# Side-chain replacements in an antibody Fv modelled against a Flavobacterium protein

The target was a T9SS sorting signal type C domain-containing protein from an unclassified Flavobacterium.

Target sequence: TNPVFNSNQVIIYKNPSNDFVINTGNAIMSIVKVFDIRGRLIQEKKAINANHTIINVGDTNEVLLVQITSQDGVVVTKKVIR

Starting Fv, numbered sequentially along each chain: VH: QVQLVQSGAEVKKPGSSVKVSCKASGYTFSSYSMHWVRQAPGQGLEWIGYILLLVDVIEYNQKFKDKATITADESTNTAYMELSSLRSEDTAVYYCARGWGSEHYWGQGTLVTVSS VL: DIQMTQSPSTLSASVGDRVTITCSASSSIDGLHWYQQKPGKAPKLLIYTASNLASGVPARFSGSGSGTEFTLTISSLQPDDFATYYCHQLDSDPLTFGQGTKVEVK

Here is the predicted structure of the unmutated complex.
Amino acid sequence: TNPVFNSNQVIIYKNPSNDFVINTGNAIMSIVKVFDIRGRLIQEKKAINANHTIINVGDTNEVLLVQITSQDGVVVTKKVIR
Amino acid sequence: QVQLVQSGAEVKKPGSSVKVSCKASGYTFSSYSMHWVRQAPGQGLEWIGYILLLVDVIEYNQKFKDKATITADESTNTAYMELSSLRSEDTAVYYCARGWGSEHYWGQGTLVTVSS
Amino acid sequence: DIQMTQSPSTLSASVGDRVTITCSASSSIDGLHWYQQKPGKAPKLLIYTASNLASGVPARFSGSGSGTEFTLTISSLQPDDFATYYCHQLDSDPLTFGQGTKVEVK
Repeated sequence: TNPVFNSNQVIIYKNPSNDFVINTGNAIMSIVKVFDIRGRLIQEKKAINANHTIINVGDTNEVLLVQITSQDGVVVTKKVIR
Repeated sequence: QVQLVQSGAEVKKPGSSVKVSCKASGYTFSSYSMHWVRQAPGQGLEWIGYILLLVDVIEYNQKFKDKATITADESTNTAYMELSSLRSEDTAVYYCARGWGSEHYWGQGTLVTVSS
Repeated sequence: DIQMTQSPSTLSASVGDRVTITCSASSSIDGLHWYQQKPGKAPKLLIYTASNLASGVPARFSGSGSGTEFTLTISSLQPDDFATYYCHQLDSDPLTFGQGTKVEVK
């Protein structure tokens, strides 16, 4: 069976261009959604089909929630600071 | 399947308090904000506040800061809102709601009636 | 506080009409949600972030606008669309709603 997708596999960091770089280890992402703490959708990236992606969310000082959906439909949410 | 099931209607006397519950299922409770919204009879919608356990945030509309207390119990996937010092103008349907992008889910509403 | 003002407060229309409801914010916001509510029911999300159609919502609904002015449009009103509509901003606490627009049968 495939490995279980959980938040411990997900690494998110900023690159020099101030984008969020997302790496999910052995899991393949299908969709990434970024929300603010109030639940407002900031960014959405679909059809990723990779274990690595880059998300630009603009310039803000707010805490963001990054919701990652694997190809198997498992959802993990990570807190990040923009 | 996401569901939000609220506690039943309450009739209360002025000066008392009430605690409304909202039991969530079908999603990771701590990862989504849970909002409370009220609607007085024949009136519009009014936002009260939200709780988001993932980041330990509780925020209130300043109007309700001294009226409402929002809590949650992650072990039972239940959000609570307690209203204190009830007055007749607090008579309303109170909703819990989980909003997130293209999908929003609302509880069925809890009517709180405050009458002497 | 960001005030959300809807226009009109009440609108009479017939099946098949094009219906337009506006929402003005007292300061610039990035986007807002539109909700539909029928008597005795919880609100239902129609449009999120100004122009995105929510899941399961018919294509006759559309949203537009930016900054301080936003519009909900129903291209051809159906019997199921007689309801009260609310705009809602999530940019700044308190997360205010417009006062509502009732769409009723002419």

All structures and binding outcomes reported here were computed, and none came from an assay.

(1) Incorporating asparagine in place of heavy Tyr32 and heavy Gly99, and tryptophan in place of light Leu95, was predicted to reduce affinity. Tyr32 had hydrogen-bonded to target Gln67, Gly99 had grazed target Gly39, and Leu95 had rested against target Arg38. The variant could not be placed reliably, so the cause was unresolved. The starting design remained the parent sequence.

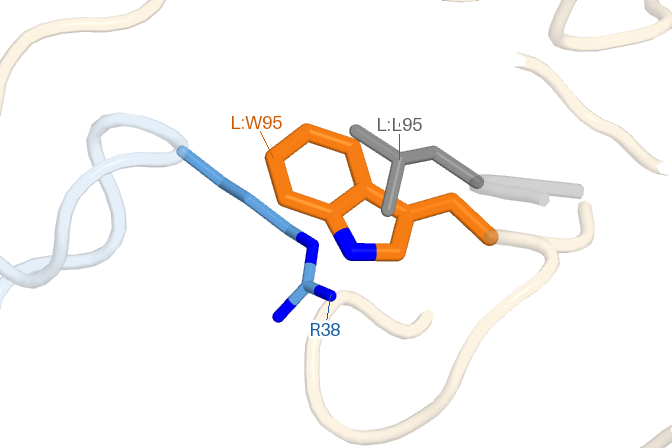
Tryptophan (orange) in place of light Leu95 (gray), beside target Arg38 (blue). Only one of the repeated predictions is pictured each time, with dashes for its possible hydrogen bonds; only those that persist from model to model count as bonds in the text.

(2) With asparagine in place of heavy Ser31, phenylalanine in place of heavy Leu54 and leucine in place of heavy Gly99, the modelled binder held the target far more firmly. In CDR-H2, Leu54 had reached only target Thr77, whereas Phe54 spread across Leu65, Thr77 and Lys79. Asn31 and Leu99 made only glancing contacts. The ring plausibly covered more nonpolar strand surface, although its contribution was not isolated. This variant became the parent sequence.

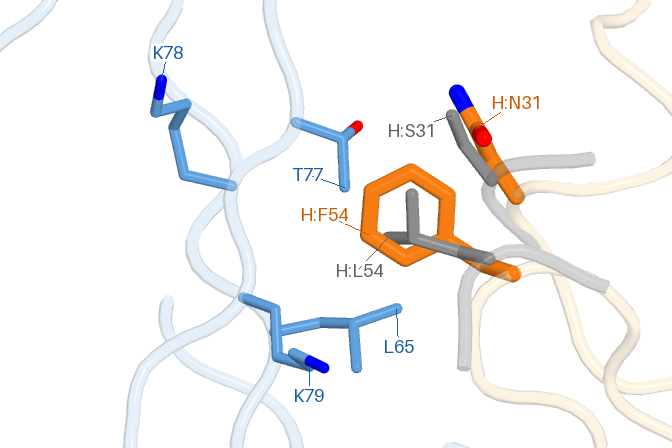
Phenylalanine in place of heavy Leu54 and asparagine in place of heavy Ser31, with target Leu65, Thr77, Lys78 and Lys79.

(3) The model suggested that arginine in place of heavy Gly101, with serine in place of light Asp30, left affinity far lower than before. Gly101 had shared a main-chain hydrogen bond with target Gly39, and Asp30 had formed a salt bridge with target Arg40. No dependable pose emerged. Adding positive charge and removing negative charge probably suited this arginine-bearing loop poorly.

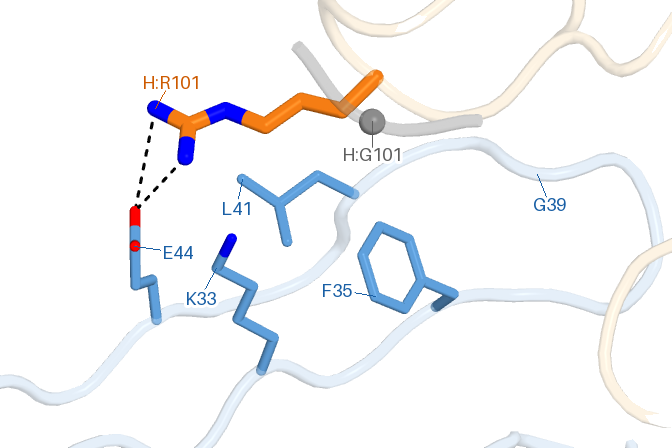
Arginine in place of heavy Gly101, with target Lys33, Phe35, Gly39, Leu41 and Glu44.

(4) A variant with phenylalanine in place of heavy Leu52 and leucine in place of heavy Phe54 was compared with the parent sequence, and its predicted binding was judged worse. Phe52 kept the leucine's contacts with target Ile37 and Leu65, but Leu54 retained only target Thr77, giving up Leu65 and Lys79. Moving the ring along CDR-H2 apparently did not replace its coverage at position 54.

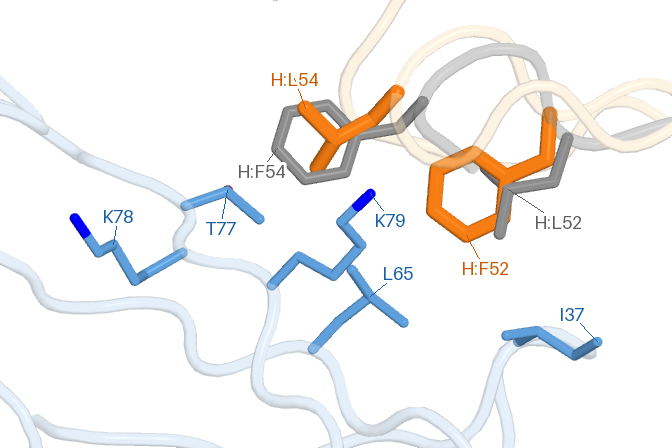
Phenylalanine in place of heavy Leu52 and leucine in place of heavy Phe54, with target Ile37, Leu65, Thr77, Lys78 and Lys79.

(5) Incorporating lysine in place of heavy Tyr32 and tyrosine in place of heavy Gly101 was predicted to reduce affinity. Lys32 lost the hydrogen bond to target Gln67. Tyr101 kept the main-chain bond to target Gly39 and added packing against Phe35 and Leu41, but heavy Ser33 and His35 no longer bonded to the backbone of target Arg38. The added nonpolar contact seemingly failed to offset these polar losses.

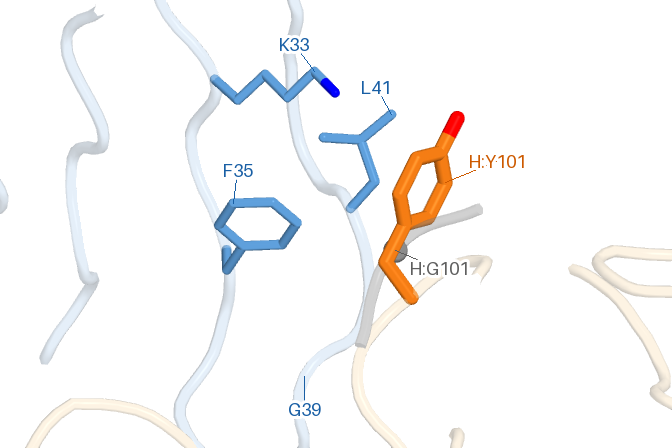
Tyrosine in place of heavy Gly101, with target Lys33, Phe35, Gly39 and Leu41.

(6) With glycine in place of heavy Ser33, phenylalanine in place of heavy Gly101 and glutamine in place of light Asp93, the binder was predicted to hold the target far less firmly. Ser33 had bonded to the backbone of target Arg38, Asp93 had paired with its charge, and Gly101 had bonded to target Gly39. The pose became too uncertain to show which change to these loop contacts mattered.

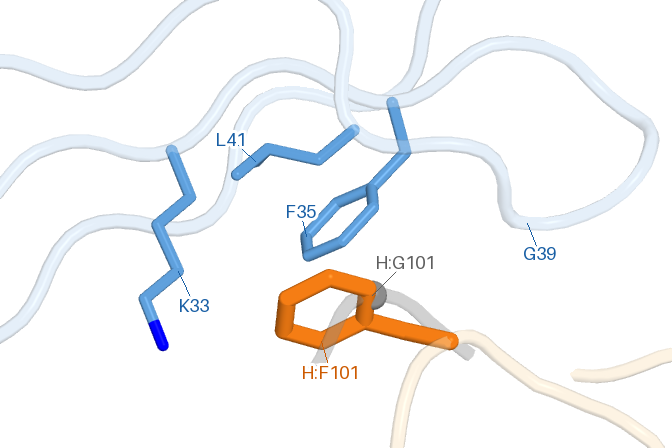
Phenylalanine in place of heavy Gly101, with target Lys33, Phe35, Gly39 and Leu41.

(7) The model suggested that leucine in place of heavy Phe54, with lysine in place of light Leu90, left affinity far lower than before. Leu54 kept target Leu65 but lost Thr77 and Lys79. Leu90 had lain against target Arg40, whereas Lys90 only skirted the loop from Arg38 to Arg40. Reduced strand coverage and charge repulsion could both have contributed.

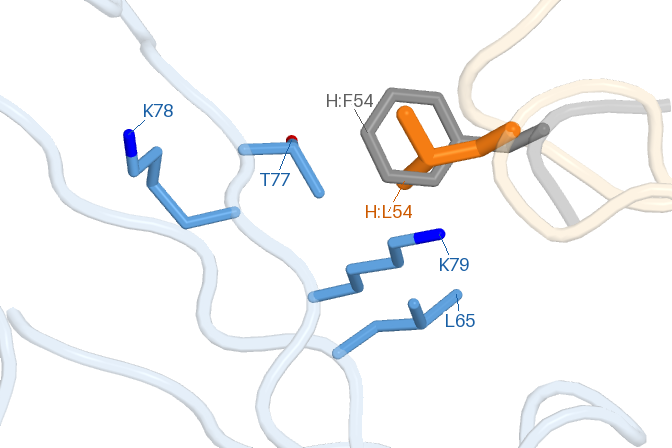
Leucine in place of heavy Phe54, with target Leu65, Thr77, Lys78 and Lys79.

(8) Glutamate in place of heavy Leu52 and valine in place of heavy Trp100 gave a variant whose computed binding was judged far worse than that of the parent sequence. Leu52 had covered target Ile37 and Leu65, and Trp100, in CDR-H3, had spanned target Phe35, Gly39 and Leu65. No reliable pose was found. A charge and a short side chain were presumably poor matches for this hydrophobic patch.

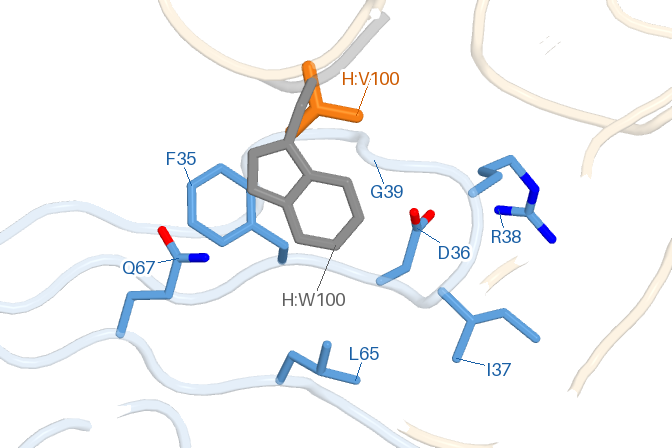
Valine in place of heavy Trp100, laid onto the parent sequence's pose, with target Phe35 to Gly39, Leu65 and Gln67.

(9) Incorporating alanine in place of heavy Leu52, proline in place of light Leu90 and glycine in place of light Ser92 was predicted to reduce affinity. The main chain at both light positions gained hydrogen bonding to target Arg38. However, Ala52 lost target Leu65 and scarcely reached Ile37, while heavy Phe54 left target Thr77 and Lys79 and picked up Ile37. The smaller side chain may have let CDR-H2 slip off the strand.

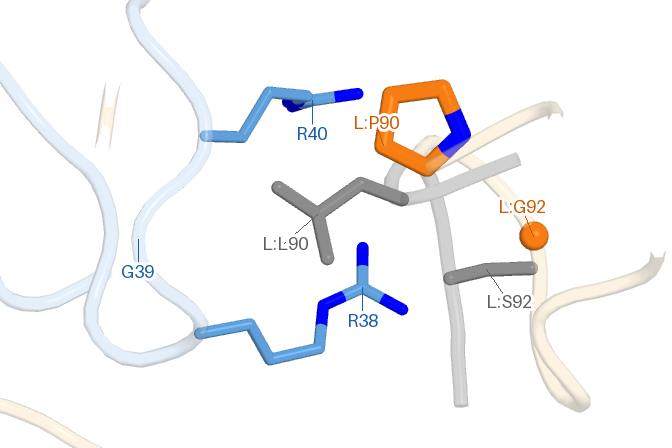
Proline in place of light Leu90 and glycine in place of light Ser92, with target Arg38, Gly39 and Arg40.

(10) With histidine in place of heavy Leu52, glutamate in place of light Leu90 and glutamine in place of light Asp91, the modelled binder held the target about as firmly. Both light positions stayed against target Arg40, and their combined charge was unchanged. His52 kept target Leu65 but lost Ile37, which heavy Val55 now touched, perhaps in compensation. The parent sequence was retained.

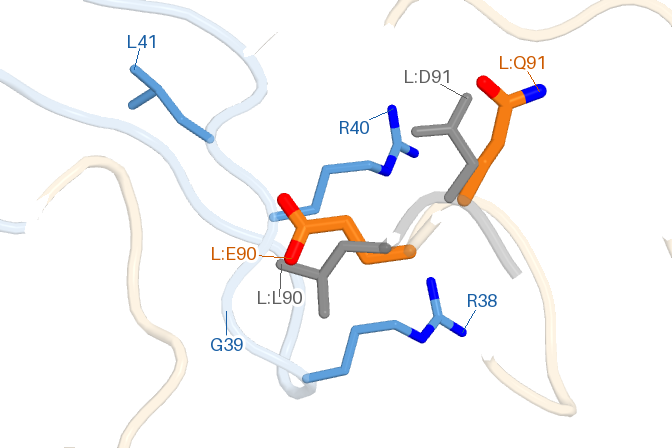
Glutamate in place of light Leu90 and glutamine in place of light Asp91, with target Arg38 to Leu41.

(11) The model suggested that tryptophan in place of heavy Tyr50, serine in place of heavy Gly101 and arginine in place of light Asp91 left affinity far lower than before. Trp50 kept target Ile37 but lost Arg38, while Ser101 preserved the bond to target Gly39 and touched Phe35. Arg91 lost the main-chain bond to target Arg38 and put a positive charge beside Arg40, a likely source of repulsion.

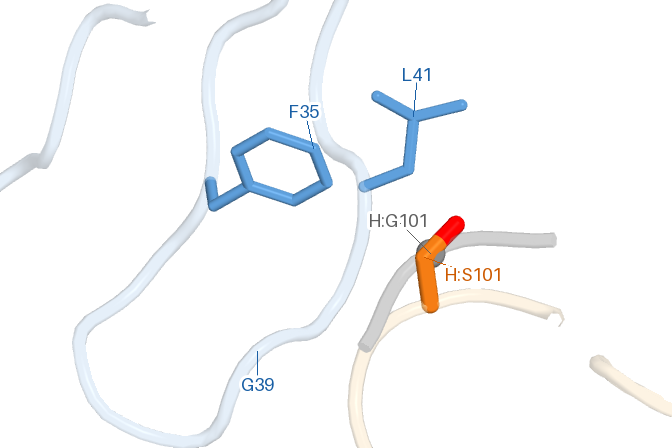
Serine in place of heavy Gly101, with target Phe35, Gly39 and Leu41.

(12) A variant with phenylalanine in place of light Leu90, glycine in place of light Ser92 and leucine in place of light Asp93 was judged worse than the parent sequence in predicted binding. Phe90 still met target Arg40, but light Asp91 no longer did, and Gly92 made no lasting contact. Leu93 exchanged the salt bridge to target Arg38 for packing. A looser fit of CDR-L3 around the arginines was one possible explanation.

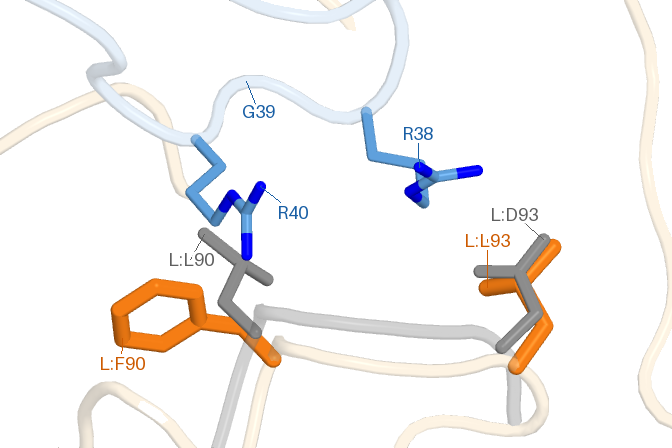
Phenylalanine in place of light Leu90 and leucine in place of light Asp93, with target Arg38, Gly39 and Arg40.

(13) Incorporating threonine in place of light Ala50 and asparagine in place of light Asp93 was predicted to boost affinity. Position 50 made no stable target contact before or after. Asn93 gave up the salt bridge to target Arg38, but heavy Glu59 formed one instead, and heavy Asn31 gained a hydrogen bond to target Thr77. Light Asp30 lost its pairing with target Arg40, and heavy Ser33 and His35 their bonds to the Arg38 backbone. Any benefit therefore appeared indirect and could not be assigned to either replacement. This variant became the parent sequence.

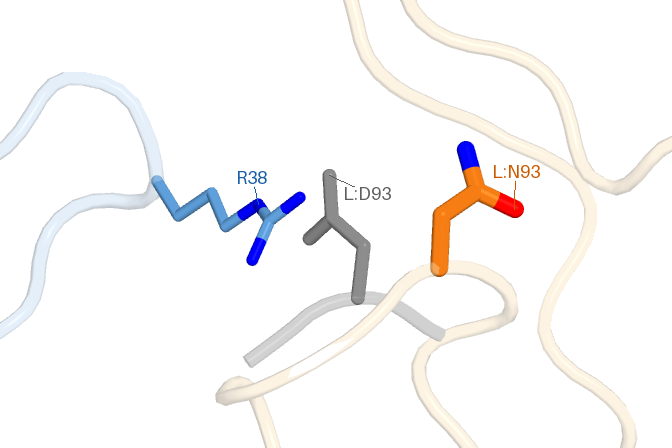
Asparagine in place of light Asp93, beside target Arg38.

(14) With tyrosine in place of heavy Leu52 and glutamine in place of light framework Tyr48, the binder was predicted to hold the target far less firmly. Tyr52 still covered target Ile37 and Leu65, and position 48 remained marginal to target Leu41. Heavy Asn31 lost its hydrogen bond to target Thr77, but the contacts did not explain so large a decline.

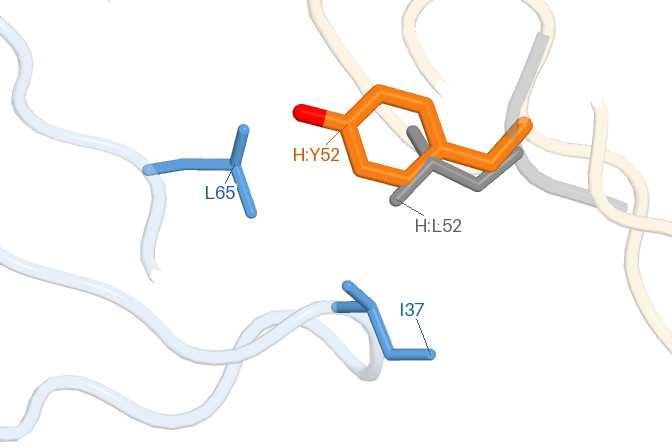
Tyrosine in place of heavy Leu52, with target Ile37 and Leu65.

(15) The model suggested that asparagine in place of heavy Leu52 and light Asp91, with serine in place of heavy Trp100, left affinity far lower than before. No trustworthy pose was obtained. Small polar groups had replaced hydrophobic cover over target Phe35, Ile37 and Leu65, and the charge that now paired Asp91 with target Arg40 was gone. Either loss could have been responsible.

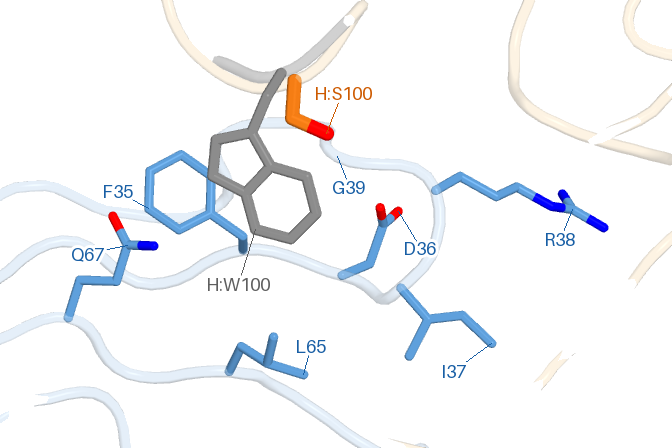
Serine in place of heavy Trp100, laid onto the parent sequence's pose, with target Phe35 to Gly39, Leu65 and Gln67.

(16) Arginine in place of heavy Asn31, glycine in place of heavy Leu99 and serine in place of light Asp91 gave computed binding that was judged far worse than that of the parent sequence. Arg31 lost the hydrogen bond to target Thr77, and Ser91 offered target Arg40 a hydrogen bond instead of a salt bridge. Gly99 lost touch with the target, and heavy Gly101 its bond to target Gly39, hinting that Leu99 had supported CDR-H3.

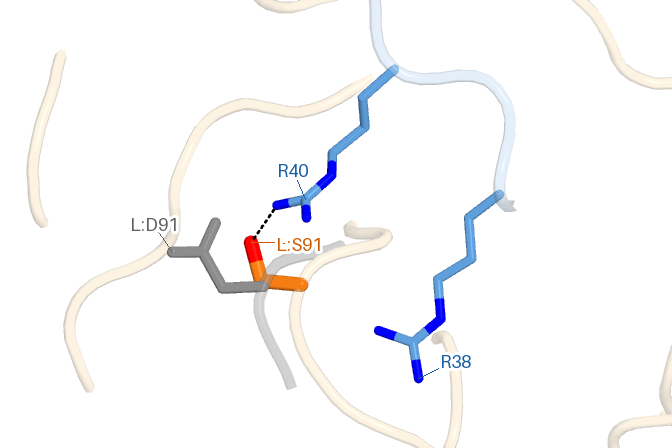
Serine in place of light Asp91, with target Arg38 and Arg40.

(17) Incorporating phenylalanine in place of heavy Leu99 and tyrosine in place of light Leu90 was predicted to reduce affinity sharply. Phe99, like the leucine, only brushed target Arg38 and Gly39. Leu90 had lain against target Arg38 and Arg40 and bonded to both through its main chain, whereas Tyr90 kept only packing against Arg40. Heavy Glu59 and light Leu95 also lost Arg38, suggesting that the added bulk disturbed its seating.

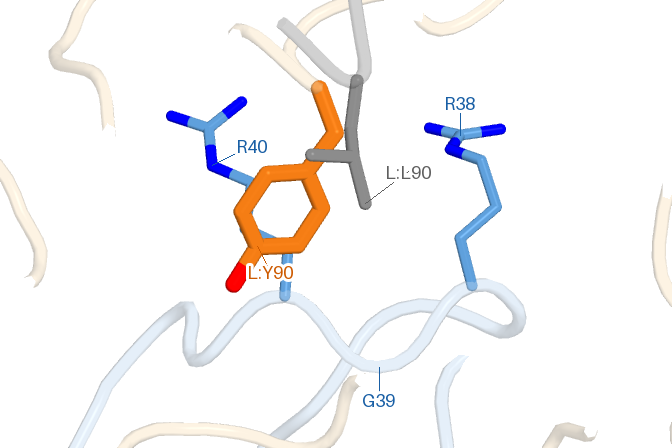
Tyrosine in place of light Leu90, with target Arg38, Gly39 and Arg40.

(18) With aspartate in place of heavy Tyr32, valine in place of heavy Leu99 and tyrosine in place of light Leu95, the modelled binder held the target far less firmly. Asp32 lost contact with target Gln67, and Val99 remained peripheral. Tyr95 still met target Arg38, but heavy Glu59 and light Asp91 lost their bonds to that arginine, possibly because the ring crowded it.

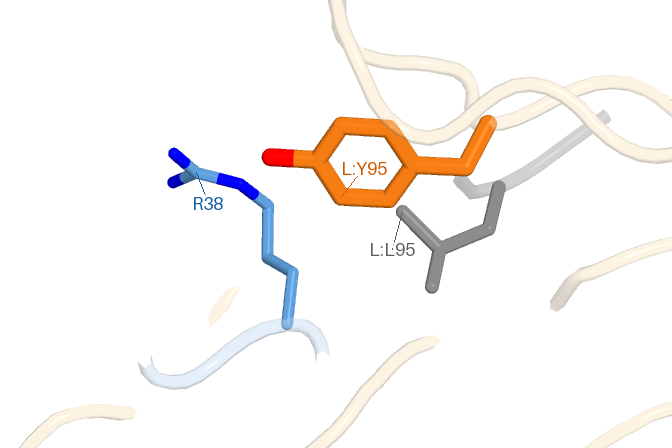
Tyrosine in place of light Leu95, beside target Arg38.

The best design was variant 13, carrying heavy Asn31, Phe54 and Leu99 and light Thr50 and Asn93. Its predicted binding was far better than that of the starting design, and its interface was modelled with moderate confidence.

Final Fv: VH: QVQLVQSGAEVKKPGSSVKVSCKASGYTFSNYSMHWVRQAPGQGLEWIGYILLFVDVIEYNQKFKDKATITADESTNTAYMELSSLRSEDTAVYYCARLWGSEHYWGQGTLVTVSS VL: DIQMTQSPSTLSASVGDRVTITCSASSSIDGLHWYQQKPGKAPKLLIYTTSNLASGVPARFSGSGSGTEFTLTISSLQPDDFATYYCHQLDSNPLTFGQGTKVEVK

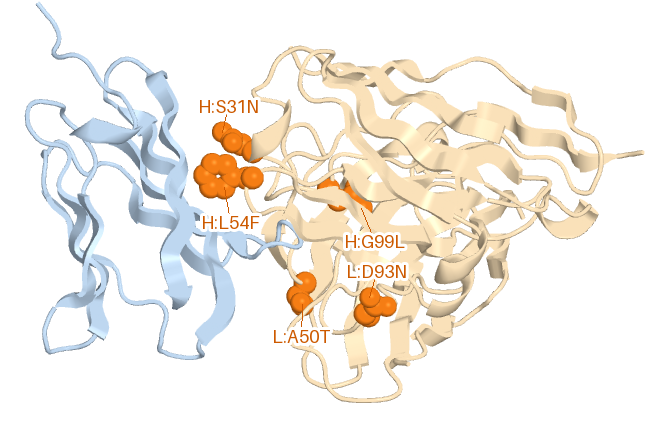
The final complex, with the target in pale blue, the binder in pale orange and side chains that differ from the start as orange spheres.

The predictions favored hydrophobic cover over target Phe35, Ile37 and Leu65 and the strand from Thr77 to Lys79. This came from large aromatics at heavy 54 and 100 and leucine at heavy 52, where histidine was tolerated in one combination. At the edges, heavy Tyr32 lay against target Gln67 and heavy Asn31 hydrogen-bonded to target Thr77.

Around the target loop from Arg38 to Arg40, the predictions favored acidic partners, heavy Glu59 for Arg38 and light Asp91 for Arg40, although not every salt bridge was needed. Heavy Tyr50 and light Leu90 and Leu95 supplied packing, while heavy Gly101 and light Leu90 and Asp91 supplied main-chain hydrogen bonds. Since replacements always came in combination, the cautions remained inferences: avoid positive charge near the target arginines, smaller side chains at heavy 54 or 100, replacement of heavy Tyr32 or Gly101, and aromatic bulk at light 90 or 95.